# Design review: a minibinder against an Oceanithermus cupin

The site on this cupin type-2 domain-containing protein from Oceanithermus posed a problem of mixed chemistry. Flexible, positively charged lysines and arginines lay among aromatic and small nonpolar residues, many of them in loops. A binder had to cover the nonpolar surface while making up for any water it stripped from charged groups and exposed backbone.

Target sequence: MEVRTLRELVRFDAEKKQKIPIFDSPQLYYDLYTLLPGQRQRPFAFKRSDKIVYVLEGVLRASVDGESADLAAGQALRVPAGAVNSLENAGDEPVVALVVVAPHPQCPKRKKARPGLRPGAG

Starting minibinder, 64 residues: GLEKVVESILDEYKDALIKDQYEEAYRRALYRARKAKSEKEIEKVVIEVLQEMSKYYDFIVVDE

Co-folded model of the target and the binder:
Amino acid sequence: MEVRTLRELVRFDAEKKQKIPIFDSPQLYYDLYTLLPGQRQRPFAFKRSDKIVYVLEGVLRASVDGESADLAAGQALRVPAGAVNSLENAGDEPVVALVVVAPHPQCPKRKKARPGLRPGAG
Amino acid sequence: GLEKVVESILDEYKDALIKDQYEEAYRRALYRARKAKSEKEIEKVVIEVLQEMSKYYDFIVVDE
Repeated sequence: MEVRTLRELVRFDAEKKQKIPIFDSPQLYYDLYTLLPGQRQRPFAFKRSDKIVYVLEGVLRASVDGESADLAAGQALRVPAGAVNSLENAGDEPVVALVVVAPHPQCPKRKKARPGLRPGAG
Repeated sequence: GLEKVVESILDEYKDALIKDQYEEAYRRALYRARKAKSEKEIEKVVIEVLQEMSKYYDFIVVDE
């Protein structure tokens, strides 16, 4: 059993949005995102993973495949696999959100199979 | 220097990357951008490296 106190993990950076790990397993990862006003996540997609964004604090603007919504605290968004998404703090208060990505974007054995991490293998 | 510019650009894509993917992208972009003449050319190199990596990793990066 692993317990984390998320308030202790929350940090903001004046220059960039933060991605703060909570849990990372072979099946999924779970992060805190923190965004000061004007900070954002650039558009990208995961090919085979869903992304769930749950807003804890503030208002987060999300875009998924060209559709936009503002998420208030207590709201969640599902980004389906293959969907291009971006996130932005377009407001004037800090944003804290939880992000789950599942399945993990890497296979369970990816660290042993990837170029550059395999012992002596090209 | 080149290292800081590559880092600054690559950090904008950090949400799509796990740590080992970031390190691979950094090494490849740094090497390839040695002859780039501007920050715009360095950004193009970073995006090209990420797009090549996306062929075997689970992420897709969009050039804005």

All structures and outcomes here were computed, and none was checked by experiment.

## The helices and the loop after helix 1

The first candidate changed binder glutamate 12 to asparagine. In helix 1, the glutamate had rested against target Arg42 and formed a salt bridge with it. The result was a poorer predicted binder, so the starting design remained the running best. The variant could not be placed reliably on the target, which left the cause uncertain.

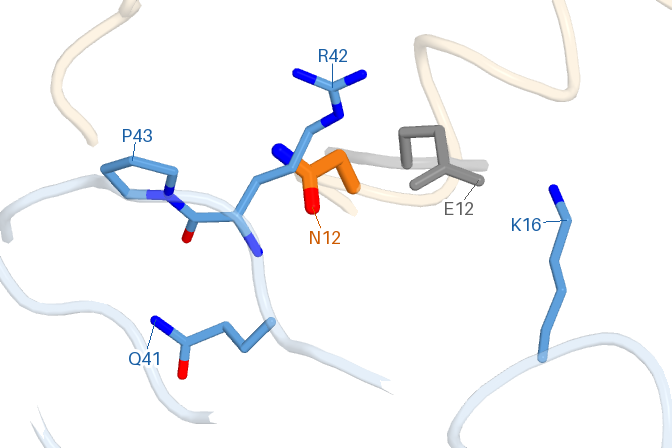
Glutamate 12 (gray) to asparagine (orange), overlaid on the earlier pose, with target Lys16, Gln41, Arg42 and Pro43 in blue. Only one of the repeated predictions is pictured each time, with dashes for its possible hydrogen bonds; a bond that most other predictions lack is treated as absent in the text.

Binder glutamate 24 to methionine altered a helix 2 residue that had no consistent contact with the target. Predicted binding was about the same, and the change was dropped. The methionine also stayed off the interface. Contacts appeared elsewhere, including a salt bridge from binder Glu43 to target Arg42, without a net benefit.

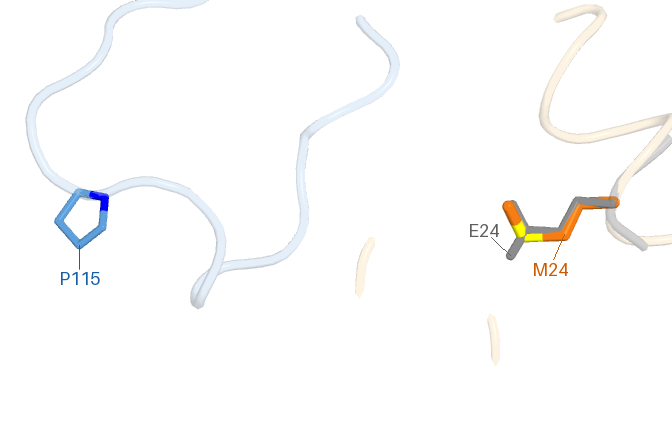
Glutamate 24 to methionine, with target Pro115.

In the loop after helix 1, binder isoleucine 18 to asparagine replaced a side chain that had leaned on target Gln106. This candidate was a better predicted binder and became the running best. Asn18 only grazed Gln106, but the binder shifted, and its Glu12 gained packing and a salt bridge with target Arg40, plus a backbone hydrogen bond with Arg42. The benefit probably came from that repositioning more than from the asparagine's own contact.

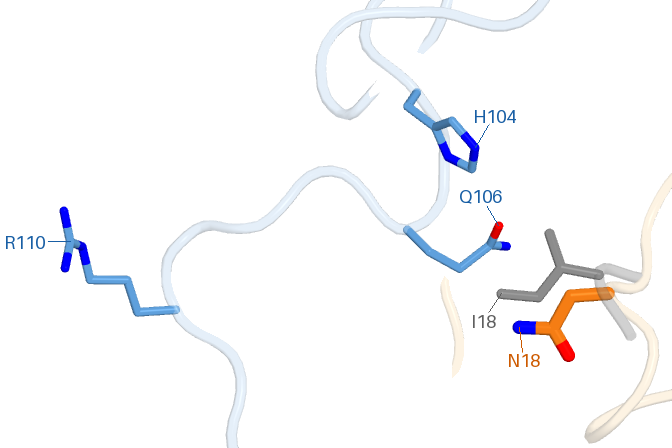
Isoleucine 18 to asparagine, with target His104, Gln106 and Arg110.

## The tail and helix 1 around target Phe44

Two binder changes came together next: glutamate 23 to leucine in helix 2, and valine 61 to aspartate in the C-terminal tail. Glu23 had no regular partner, while Val61 had brushed target Pro43 and Phe44. The pair gave a far poorer predicted binder, with no dependable placement, and was discarded. A carboxylate beside those nonpolar rings may have been costly, although neither change was tested alone.

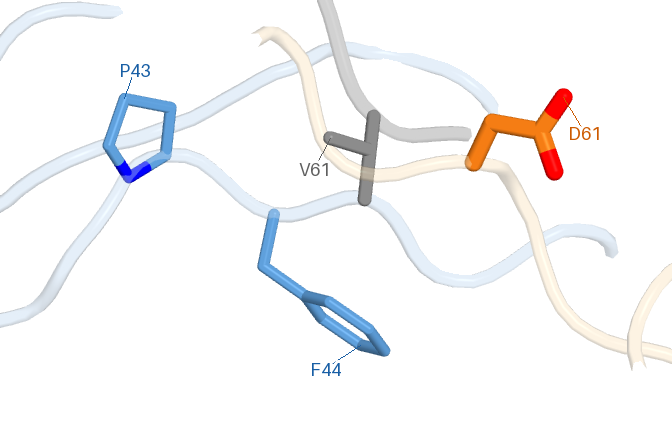
Valine 61 to aspartate, with target Pro43 and Phe44.

Another candidate combined binder aspartate 15 to methionine with isoleucine 60 to methionine. Asp15, in helix 1, had made a salt bridge with target Lys17 and a backbone hydrogen bond to Tyr29, and lay against Tyr33, Gln41 and Phe44. Ile60, in the tail, had paired its backbone with target Ala45 and nestled against Ala45 and Lys47. This was a much poorer predicted binder and was not kept. No trustworthy pose emerged. Losing the charge, losing the branched shape, or both could have been responsible.

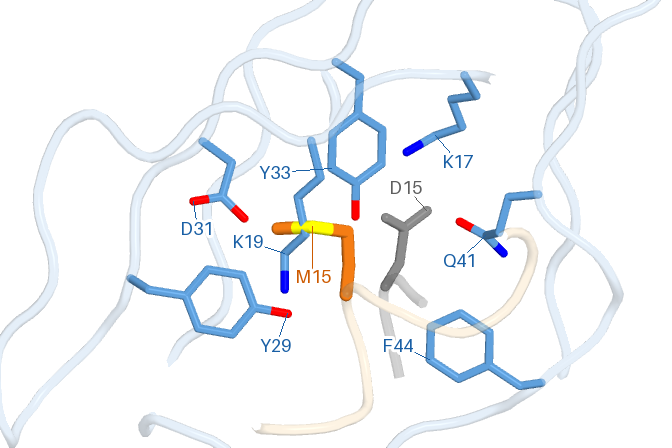
Aspartate 15 to methionine, overlaid on the earlier pose, with target Lys17, Tyr29, Tyr33, Gln41 and Phe44.

Binder glutamate 12 to glycine removed a side chain that now lay along target Arg40 and Arg42 and formed salt bridges with them. The candidate was a comparable predicted binder, and the running best kept its glutamate. Gly12 retained only the backbone hydrogen bond to Arg42, which suggested that the side chain was dispensable in this particular design.

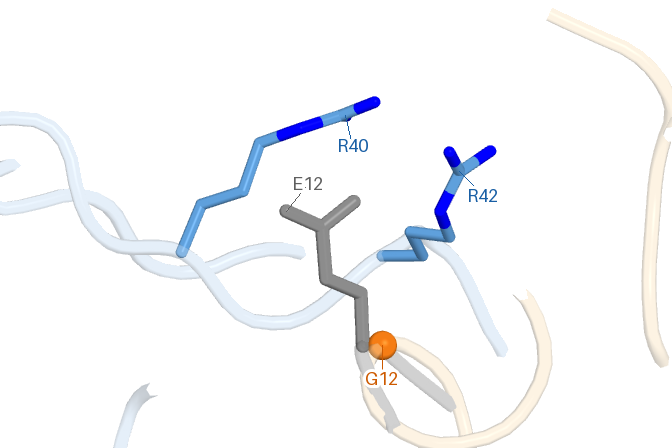
Glutamate 12 to glycine, with target Arg40 and Arg42.

Farther along helix 1, binder alanine 16 to tryptophan enlarged a residue that had sat against target Phe44. A poorer predicted binder resulted, and alanine stayed. The tryptophan reached target Gln41, Phe44 and Phe46, but the binder moved. Although other contacts formed, binder Asp11 lost its salt bridge and packing with target Lys16, and binder Glu12 no longer rested on target Arg40. The bulky ring probably levered the helix out of a more favorable position.

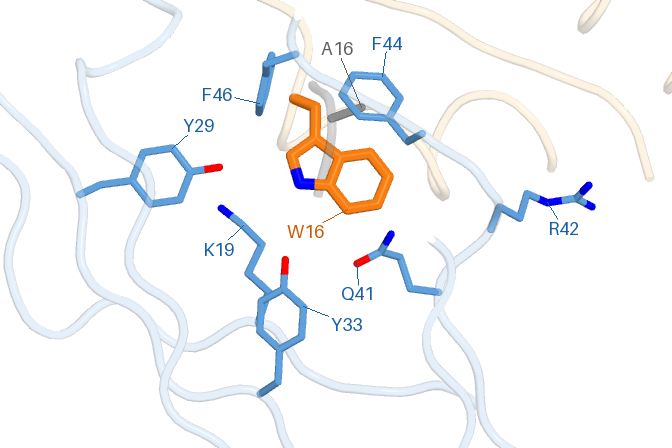
Alanine 16 to tryptophan, with target Gln41, Phe44 and Phe46 among the surrounding residues.

## Target Lys16 and the region around helix 3

Binder lysine 14 to glutamate reversed a positive charge on helix 1 that had stood close to target Lys16. It made a better predicted binder and joined Asn18 in the running best. Glu14 formed a salt bridge with Lys16, so the likely explanation was that a repulsion had become an attraction.

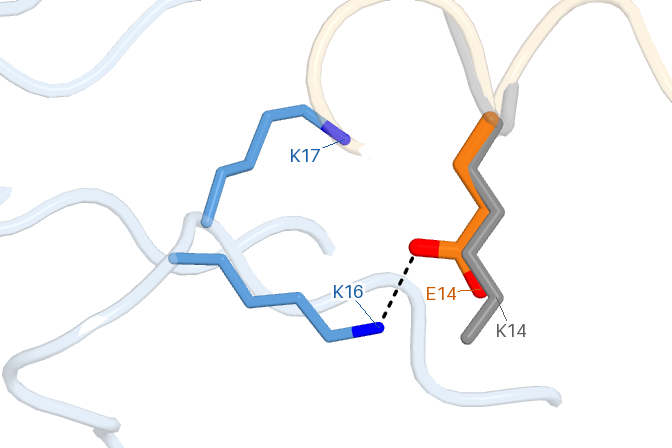
Lysine 14 to glutamate, with target Lys16 and Lys17.

Binder tyrosine 56 to methionine, at the end of helix 3, was paired with phenylalanine 59 to methionine in the tail. Tyr56 had lain against target Pro115, and Phe59 had lightly contacted target Ala45 and Lys47. The candidate was a far poorer predicted binder and was set aside. Met56 held no lasting contact, while Met59 skimmed target Ala45, Phe46 and Lys47. These modest differences did not explain so large a decline, though either ring might have helped to shape the tail.

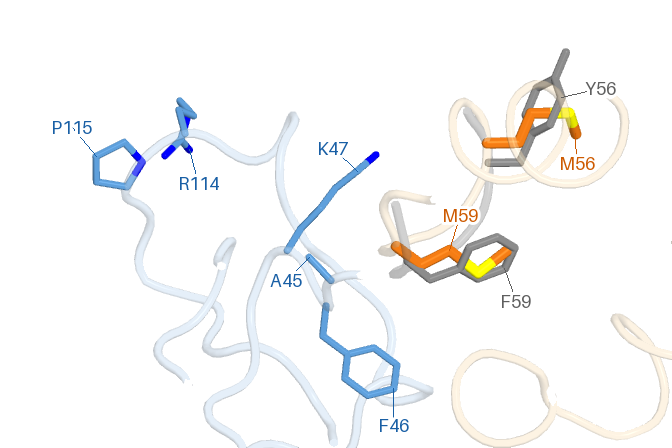
Tyrosine 56 to methionine and phenylalanine 59 to methionine, with target Ala45, Phe46, Lys47, Arg114 and Pro115.

In helix 3, binder glutamate 43 to aspartate shortened a side chain that had formed a salt bridge with target Arg42. Predicted binding was essentially unchanged, and the running best stood. Asp43 made the same bridge, suggesting that either acid could reach the flexible arginine.

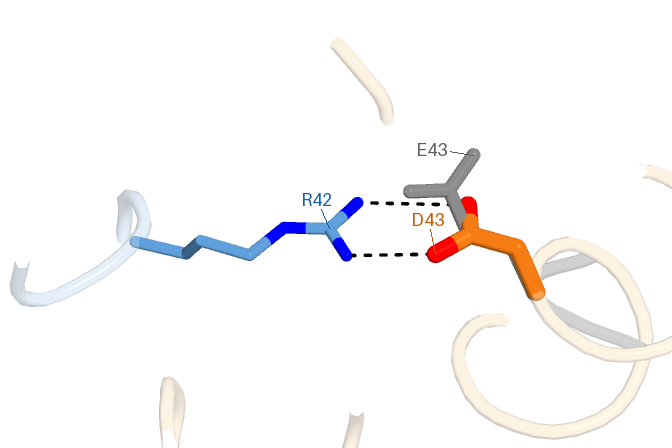
Glutamate 43 to aspartate, with target Arg42.

Binder glutamate 12 to glycine was then tried with Glu14 present. As before, Glu12 had engaged target Arg40 and Arg42 through packing and salt bridges. This time the candidate was a far poorer predicted binder, and it was rejected. Glycine again kept just the backbone bond to Arg42, so the contacts did not account for the different outcome. Tolerance in one design had not carried over to a close relative.

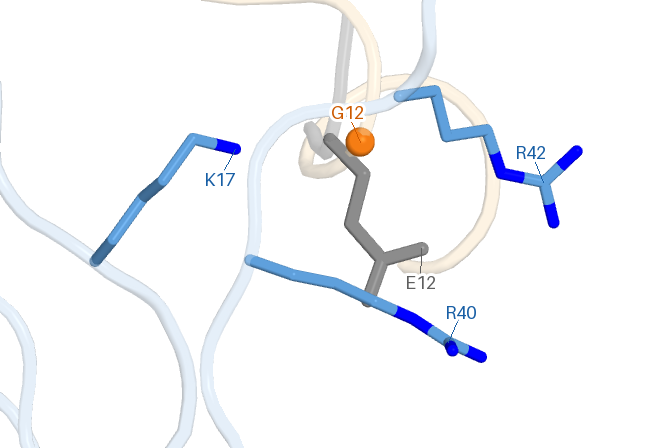
Glutamate 12 to glycine, with target Lys17, Arg40 and Arg42.

Binder isoleucine 47 to valine trimmed a helix 3 residue with no persistent target contact. The candidate was neither a better nor a poorer predicted binder to any clear degree, and isoleucine was retained. Valine likewise found no partner, and the helix presumably tolerated the smaller side chain.

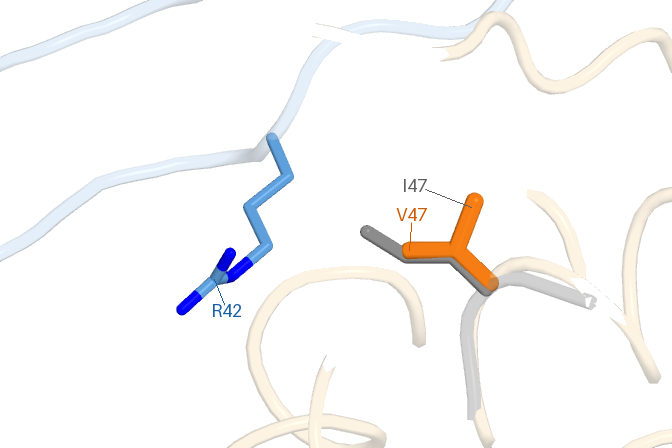
Binder isoleucine 47 to valine, with target Arg42.

Where helix 3 met the tail, binder tyrosine 56 to asparagine accompanied tyrosine 57 to asparagine. Tyr56 had contacted target Pro115, while Tyr57 had made a hydrogen bond to target Arg114 and a backbone hydrogen bond to Lys47. Together they yielded a better predicted binder, and both were carried forward. Asn56 had no stable contact, and Asn57 kept only the backbone bond. Smaller polar residues may have let the tail settle more easily, but the contacts showed no clear cause, and neither change could be credited alone. The Pro115 contact was evidently not essential.

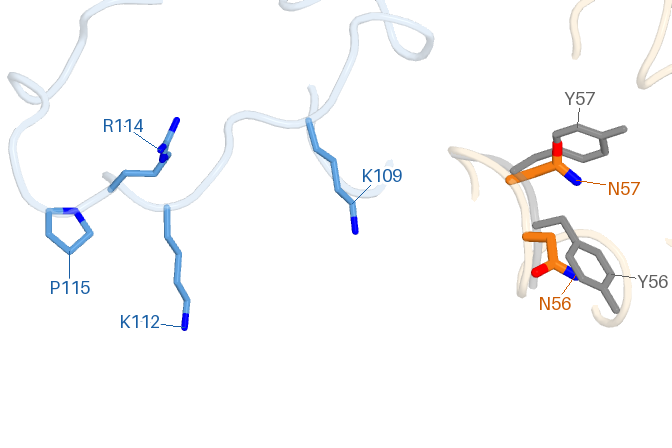
Tyrosines 56 and 57 to asparagine, with target Lys109, Lys112, Arg114 and Pro115.

## Target Arg40 and Arg42

Binder glutamate 12 to phenylalanine was combined with glutamate 43 to aspartate. Both glutamates had formed salt bridges with target Arg42, and Glu12 also with Arg40. This was a similar predicted binder to the running best and did not replace it. Phe12 lay against the arginines and preserved the backbone bond, while Asp43 kept its bridge. Aromatic packing may have offset the lost charge, although the phenylalanine was never tested alone.

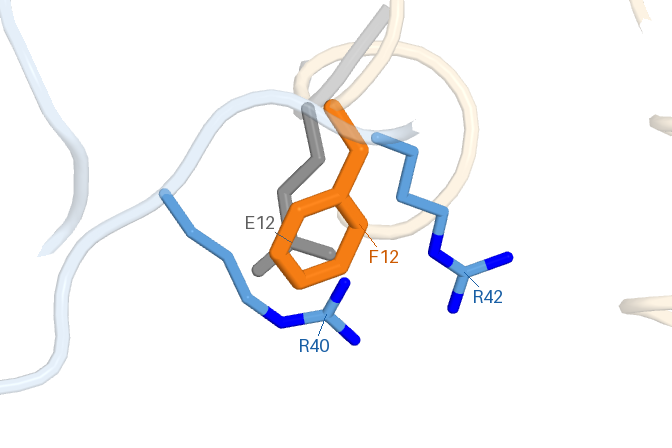
Glutamate 12 to phenylalanine, with target Arg40 and Arg42.

Binder glutamate 12 to aspartate shortened the acid that had stretched along target Arg40 and Arg42. It produced a poorer predicted binder and was not adopted. Asp12 maintained the salt bridges and backbone bond but no longer packed against Arg40, suggesting that charge alone was insufficient and reach also mattered.

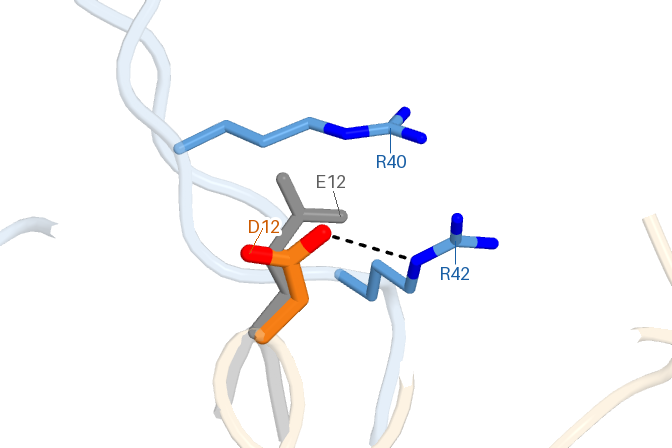
Glutamate 12 to aspartate, with target Arg40 and Arg42.

Binder glutamate 12 to tyrosine exchanged the same arginine-bridging acid for a neutral ring. The candidate was a poorer predicted binder, leaving the running best in place. Tyr12 rested on target Arg40 and Arg42 and held the backbone bond, without salt bridges. Phenylalanine had made the same contacts, so these did not explain the difference. The tyrosine's hydroxyl or the absence of binder Asp43 could have mattered.

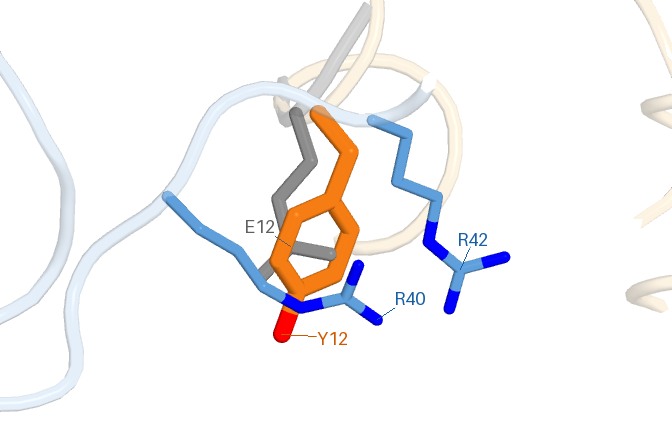
Glutamate 12 to tyrosine, with target Arg40 and Arg42.

## The interface as a whole

The overall best design carried lysine 14 to glutamate, isoleucine 18 to asparagine, and tyrosines 56 and 57 to asparagine. It was a far better predicted binder than the start, with a confidently modelled interface.

Final sequence: GLEKVVESILDEYEDALNKDQYEEAYRRALYRARKAKSEKEIEKVVIEVLQEMSKNNDFIVVDE

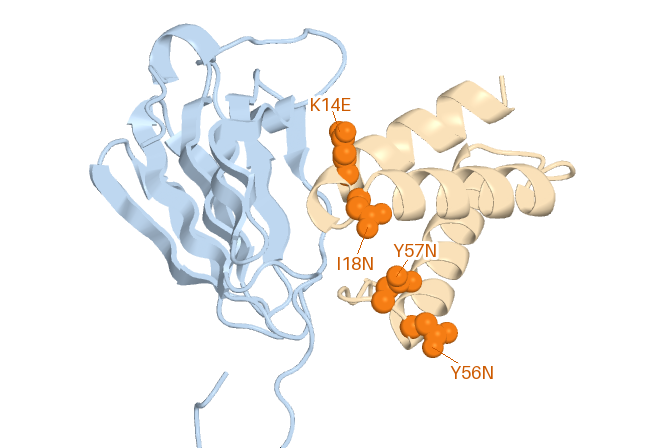
The final complex, with the target pale blue, the binder pale orange and side chains that differ from the start as orange spheres.

The predictions favored an acidic helix 1 facing the target's basic residues: binder Asp11 and Glu14 at target Lys16, Asp15 at target Lys17, and Glu12 at target Arg40 and Arg42. Nothing tried at position 12 surpassed glutamate, which offered both charge and reach. Binder position 43 accepted either acid, and small alanine was preferred to tryptophan at position 16, against target Phe44.

The tail supplied the other main attachment. Binder Ser54, Asn57 and Asp58 made backbone hydrogen bonds with target Lys47, and Ile60 did so with target Ala45. The branched, nonpolar Ile60 and Val62 lay against target Ala45 and Val84, respectively. At the edges of the interface, the predictions favored small polar asparagine at binder position 18 and jointly at 56 and 57.

They disfavored a positive charge at binder position 14, bulk at 16, and asparagine, aspartate or tyrosine at 12, where glycine was also unreliable. Paired changes gave less specific warnings against an acid at 61 and methionine at 15, 59 or 60.